Mutating an antibody Fv against a Streptomyces NPCBM/NEW2 domain-containing protein

Target sequence: MNSRSSVEIALNRQCTTFSAWAGVDGLSLFTDGAVRFSVYADGQRLWQSGALGYEDPAVAVQVSLAGRKSLRLVVEQAGPGRLPTLASWADAVISCR

Starting Fv, heavy chain (HC) and light chain (LC): VH: EVQLVESGAEVKKPGSSVKVSCKASGGLDLRIFYSWVRQAPGQGLEWMGGIIPLYGTTNYAQKFQGRVTITADRSTSTVYMELSGLRSEDTAVYYCARDSSRHQPIPFALWGRGTLVTVSS VL: QSVLTQPPSASGTPGQRVTISCSGSSSNIGRRNVYWYQQLPGTAPKLLIYRNNERPSGVPDRFSGSKSGTSASLAISGLRSEDEADYYCATIDTSLAEVVFGGGTKLTVL

The site is mostly loops: target V24 to D32, Y54 to A58, and A90/D91, plus W21 on a strand. It mixes hydrophobic side chains (L27, L29, F30) with acidic ones (D25, D32, E55, D91). Antibody residues are numbered sequentially along each chain and labelled HC or LC; unlabelled residues are the target's. All structures and outcomes here are computed predictions, not measurements. Each mutant is built on and compared with the incumbent, the best design so far.

The first mutant is HC Y55V/R102H/P105E with LC N33G. HC Y55 hydrogen-bonds to D25 and lies against L27, HC R102 grazes A58, HC P105 rests on Y54, and LC N33 hydrogen-bonds to E55. These substitutions reduce predicted affinity. No reliable pose emerges, so blame is hard to assign, though adding glutamate near an acidic surface is one suspect.

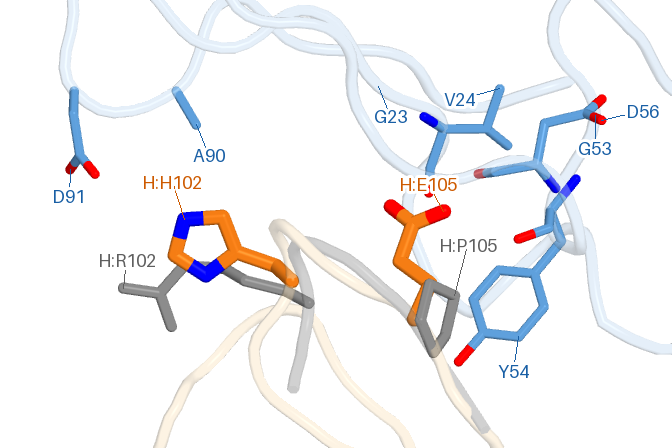
HC P105E/R102H near target V24, Y54, D56 and D91, with old side chains gray, new ones orange and target residues blue. Here and below, any dashes link polar atoms that lie close in one sampled model; the text counts only contacts that most of the models share.

HC L28F/I106V/F108L with LC P56S changes four CDR residues that have no steady target contact. This variant shows essentially unchanged binding in the model. The replacements make no steady contact either, which probably explains it.

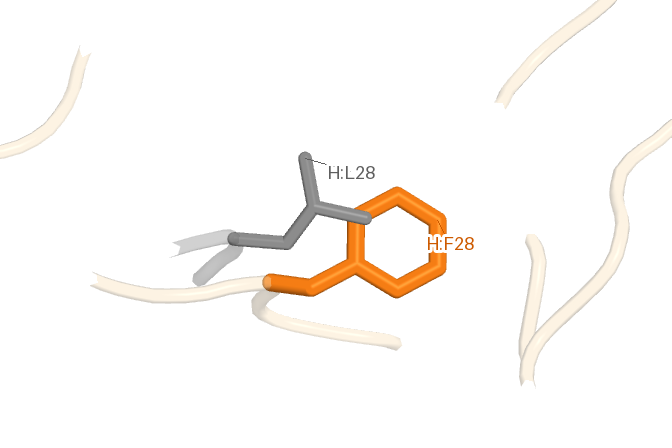
HC L28F, with no target residue close enough to draw.

LC N33W replaces the CDR-L1 asparagine that touches and hydrogen-bonds to E55. Carrying it, the Fv forms a predicted interaction about as strong as the incumbent's. Tryptophan gives up the hydrogen bond but lies against E55 and D56, perhaps an even trade.

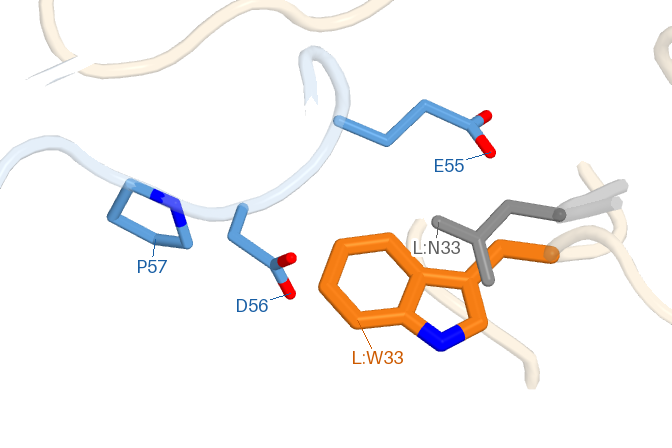
LC N33W beside target E55, D56 and P57.

LC R31K alters a CDR-L1 salt bridge to D32. After this mutation, computed affinity is about the same. Lysine keeps the bridge, suggesting that either positive side chain serves, although LC R51 loses its hydrogen bond to the E55 backbone.

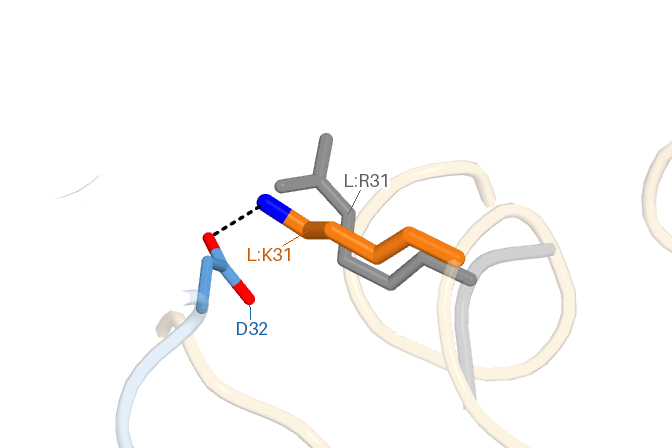
LC R31K beside target D32.

Next door, LC R32Q replaces an arginine that hydrogen-bonds to the backbone of L29 and T31 and forms a salt bridge with E55. The substitution lowers predicted affinity. The model finds no dependable pose, plausibly because shorter, neutral glutamine cannot tie the two target loops together as arginine does.

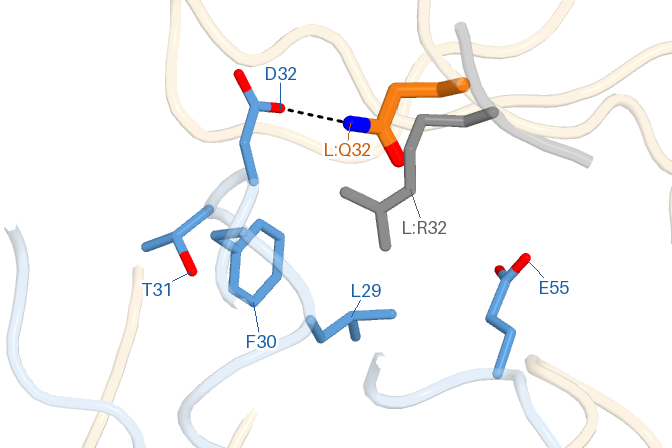
LC R32Q among target L29, F30, T31, D32 and E55.

HC P105K changes the CDR-H3 proline resting on Y54. The variant shows improved predicted binding and becomes the incumbent. Lysine keeps that contact and adds hydrogen bonds to the backbone of V24 and Y54, while LC R32 and LC N33 gain contacts with E55. Proline has no hydrogen-bond donor, so the likely benefit is an amine that reaches backbone carbonyls and suits the acidic surroundings.

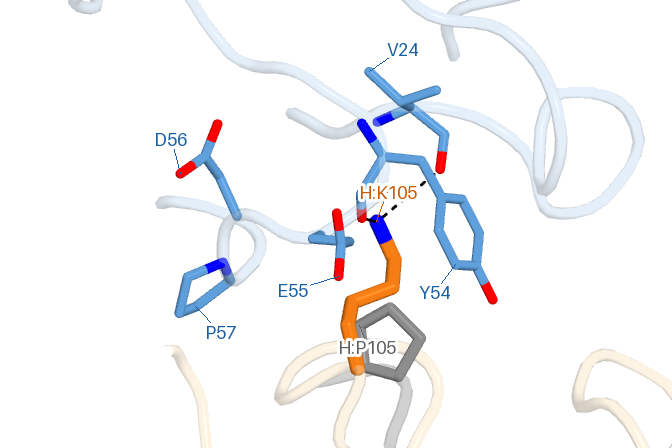
HC P105K near target V24, Y54, E55 and D56.

HC H103L/K105L with LC R31T/R32K changes that lysine, a histidine lying against W21 and A58, and two arginines that now both pair with D32. The modelled interaction is weaker than the incumbent's. HC L103 keeps W21 and a backbone hydrogen bond to A58, but HC L105 loses both hydrogen bonds and LC T31 only brushes D32. LC K32 holds the target backbone without bridging to D32 or E55, and HC R102 swaps a salt bridge with D91 for a hydrogen bond to S88. The lost polar contacts probably add up, but cannot be separated.

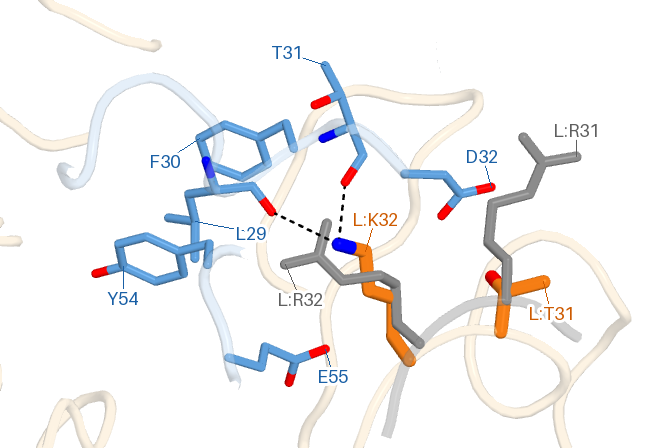
LC R31T/R32K near target L29, T31, D32 and E55.

HC T57L changes a CDR-H2 threonine sitting against L27. Afterwards, predicted affinity is lower. Leucine still touches L27, but LC R32 loses its D32 bridge and LC A97 loses F30. The larger side chain may shift how the whole Fv sits.

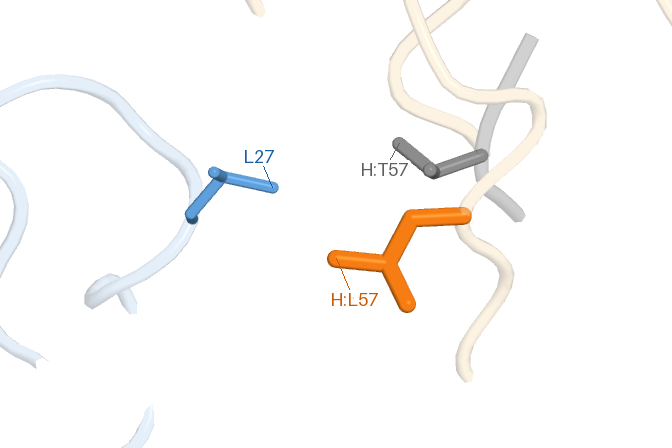
HC T57L beside target L27.

LC Y35L/T94G replaces a tyrosine hydrogen-bonded to E55 and a CDR-L3 threonine touching D32. The pair reduces computed affinity. Neither new residue holds a steady contact, and LC R32 loses its links to T31 and D32. These neighbors may help position that arginine.

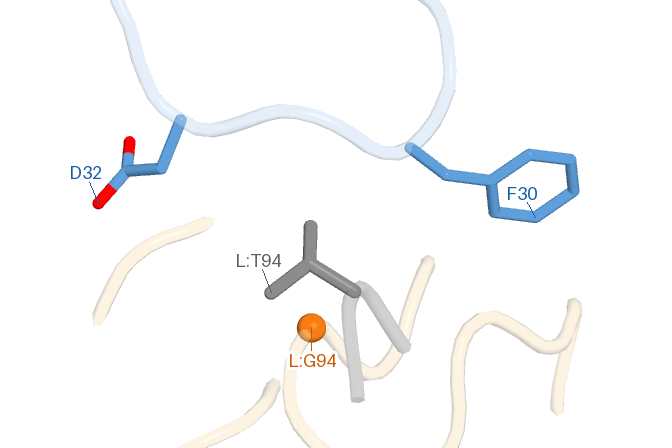
LC T94G near target F30 and D32.

LC R32A/N33D/T94S/A97Y changes the loop-bridging arginine, the asparagine on E55, the threonine on D32 and an alanine against F30. This variant shows greatly reduced predicted binding. There is no trustworthy pose to inspect, but removing a positive charge and adding a negative one beside E55 is a plausible cause.

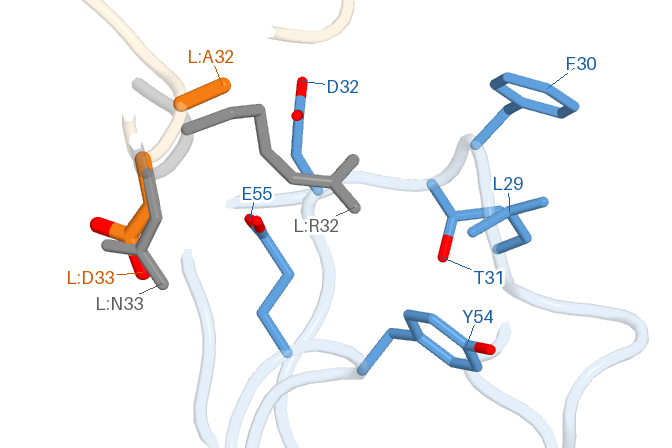
LC R32A/N33D, overlaid on the incumbent's pose, near target L29, T31, D32 and E55.

LC E98M changes a CDR-L3 glutamate that only skims F30. The predicted interaction roughly matches the incumbent's. Methionine is just as peripheral, so removing a negative charge here seems to matter little.

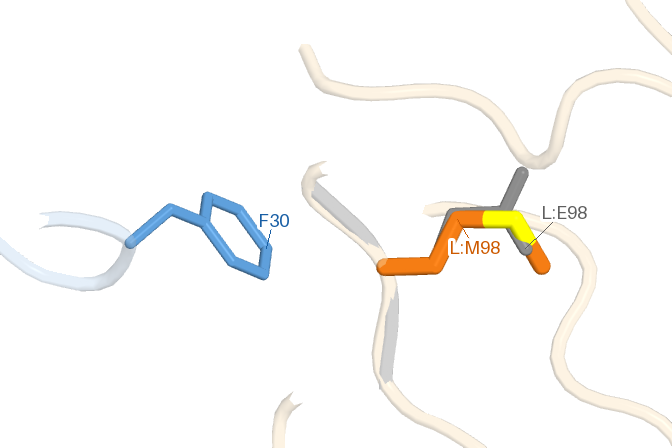
LC E98M near target F30.

LC I92A trims a CDR-L3 isoleucine lying against F30. After the mutation, modelled affinity is lower. Alanine still touches F30, and LC T94 now does too, but a methyl group probably fills this space less well.

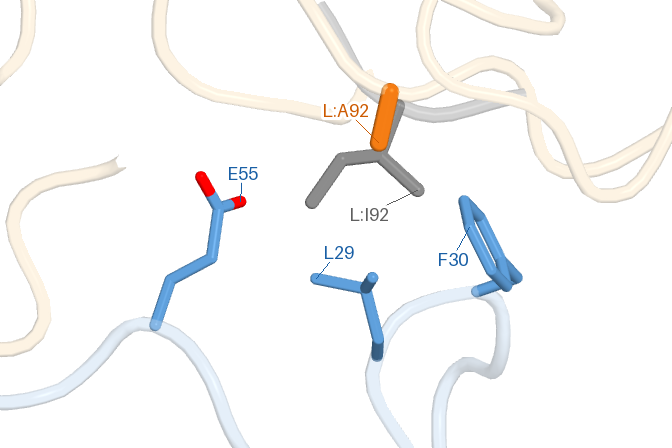
LC I92A near target L29, F30 and E55.

HC R102K with LC V99L changes the arginine paired with D91 and a valine against F30. The combination enhances predicted affinity, and both mutations join the incumbent. Lysine keeps the salt bridge, while leucine only grazes F30. LC I92 gains contact with E55 and LC T94 with F30, as framework HC W47 loses F30. Repacking may help, but the contacts do not clearly explain the gain or single out either mutation.

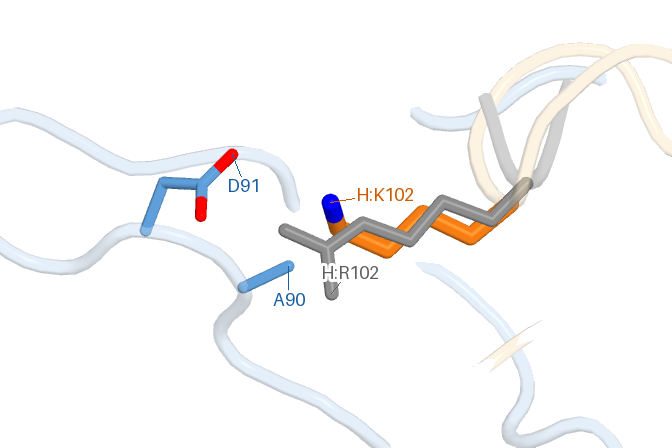
HC R102K beside target A90 and D91.

LC Y35R/A97L changes the tyrosine bonded to E55 and the alanine on F30. The variant shows much poorer binding in the model. Arginine hardly reaches E55, while leucine stays on F30. Some heavy-chain contacts with D25 and F30 appear, but the HC K102 bridge to D91, the HC H103 packing against A58 and the LC N33 backbone bond to E55 go. A positive charge near an acid apparently needs the right geometry too, and the extra bulk may displace the Fv.

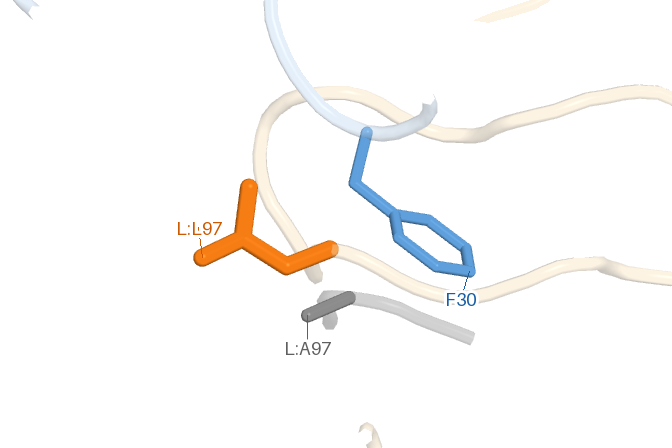
LC A97L beside target F30.

HC I52S with LC I92K replaces two isoleucines, one in CDR-H2 against G26, the other against L29, F30 and E55. The predicted interaction is far weaker than the incumbent's. Serine just brushes L27, and lysine keeps the same neighbors without forming a salt bridge to E55. Despite new polar contacts from HC R31 and LC N33, HC K105 loses its hydrogen bond to Y54 and LC Y35 its bond to E55. Burying a charge among hydrophobic residues is probably costly, though the serine may contribute.

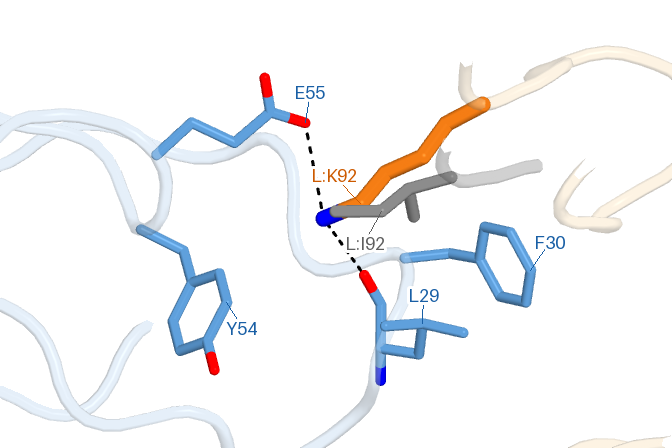
LC I92K among target L29, F30, Y54 and E55.

HC F33Y/N59R/S100R/H103F changes a CDR-H1 phenylalanine on L29, a CDR-H2 asparagine on F30, a CDR-H3 serine with no steady contact, and the histidine on W21 and A58. Afterwards, predicted affinity is higher, and all four are carried forward. HC R59 keeps F30 and adds a hydrogen bond to the L27 backbone. HC Y33 and HC F103 retain their predecessors' contacts, and HC R100 still has no steady partner. HC K105 also gains G26, and LC I92 gains Y54. The new bond, added positive charge and a more hydrophobic ring against W21 could each help, but none is tested alone.

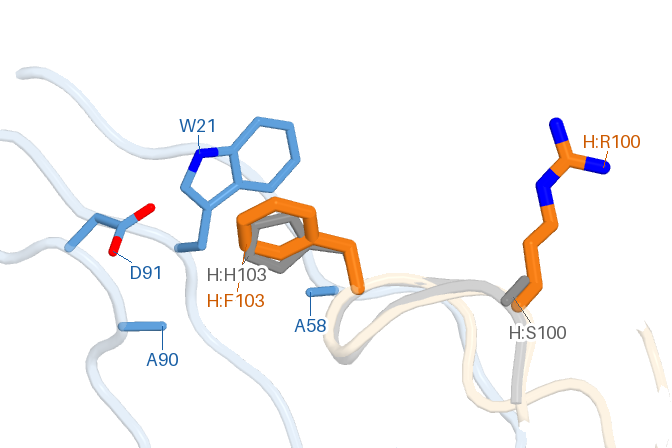
HC S100R/H103F near target W21, A58, A90 and D91.

HC Y55V with LC N33K changes the tyrosine on D25 and L27 and the asparagine on E55. The pair is about neutral for predicted affinity, so the incumbent stays. Valine loses D25 and scarcely meets L27, while lysine keeps the packing and backbone hydrogen bond with E55. Either the tyrosine is dispensable or lysine offsets its loss, so HC Y55V need not be the culprit in the first mutant.

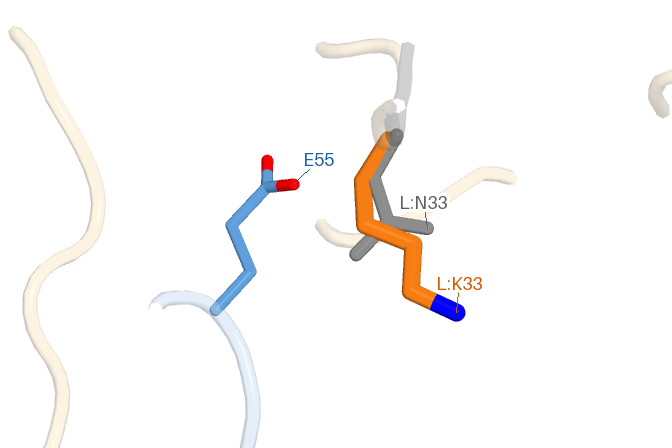
LC N33K beside target E55.

The best design overall carries HC F33Y/N59R/S100R/R102K/H103F/P105K and LC V99L. It has a confidently modelled interface and is predicted to bind far better than the starting Fv.

Final sequences: VH: EVQLVESGAEVKKPGSSVKVSCKASGGLDLRIYYSWVRQAPGQGLEWMGGIIPLYGTTRYAQKFQGRVTITADRSTSTVYMELSGLRSEDTAVYYCARDRSKFQKIPFALWGRGTLVTVSS VL: QSVLTQPPSASGTPGQRVTISCSGSSSNIGRRNVYWYQQLPGTAPKLLIYRNNERPSGVPDRFSGSKSGTSASLAISGLRSEDEADYYCATIDTSLAELVFGGGTKLTVL

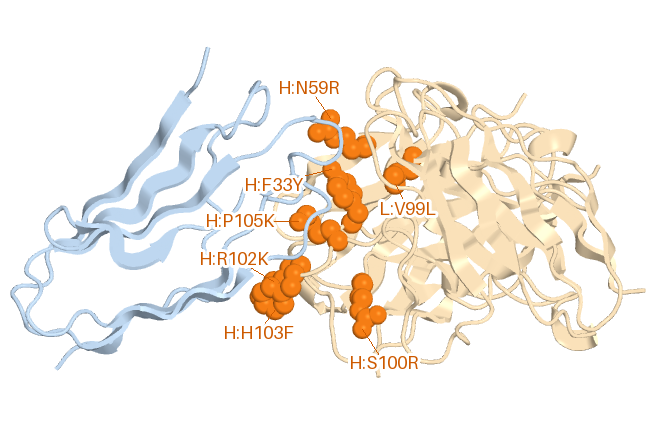
The final complex, with the target pale blue, the Fv pale orange and side chains that differ from the start as orange spheres.

Against this target, the predictions favor well-placed positive charges and hydrogen-bond donors around a snug hydrophobic patch. The clearest single-mutation evidence supports lysine at HC 105 for the V24 and Y54 backbone, arginine at LC 32 for the L29 backbone, D32 and E55, isoleucine at LC 92 against F30, and threonine over leucine at HC 57 beside L27.

Grouped mutations more tentatively favor keeping LC Y35 on E55, LC T94 on D32, HC I52 on G26 and L27, and a small residue at LC 97 against F30. The best design also uses aromatics at HC 33 and HC 103 against L29 and W21, HC R59 on the L27 backbone, and HC K102 paired with D91. LC 31 accepts arginine or lysine opposite D32, while LC 33 and LC 98 allow some variety. The predictions argue against adding acids near the target's acidic loops, stripping the donors that reach its backbone, or putting charged or polar residues in place of the isoleucines on its hydrophobic patch.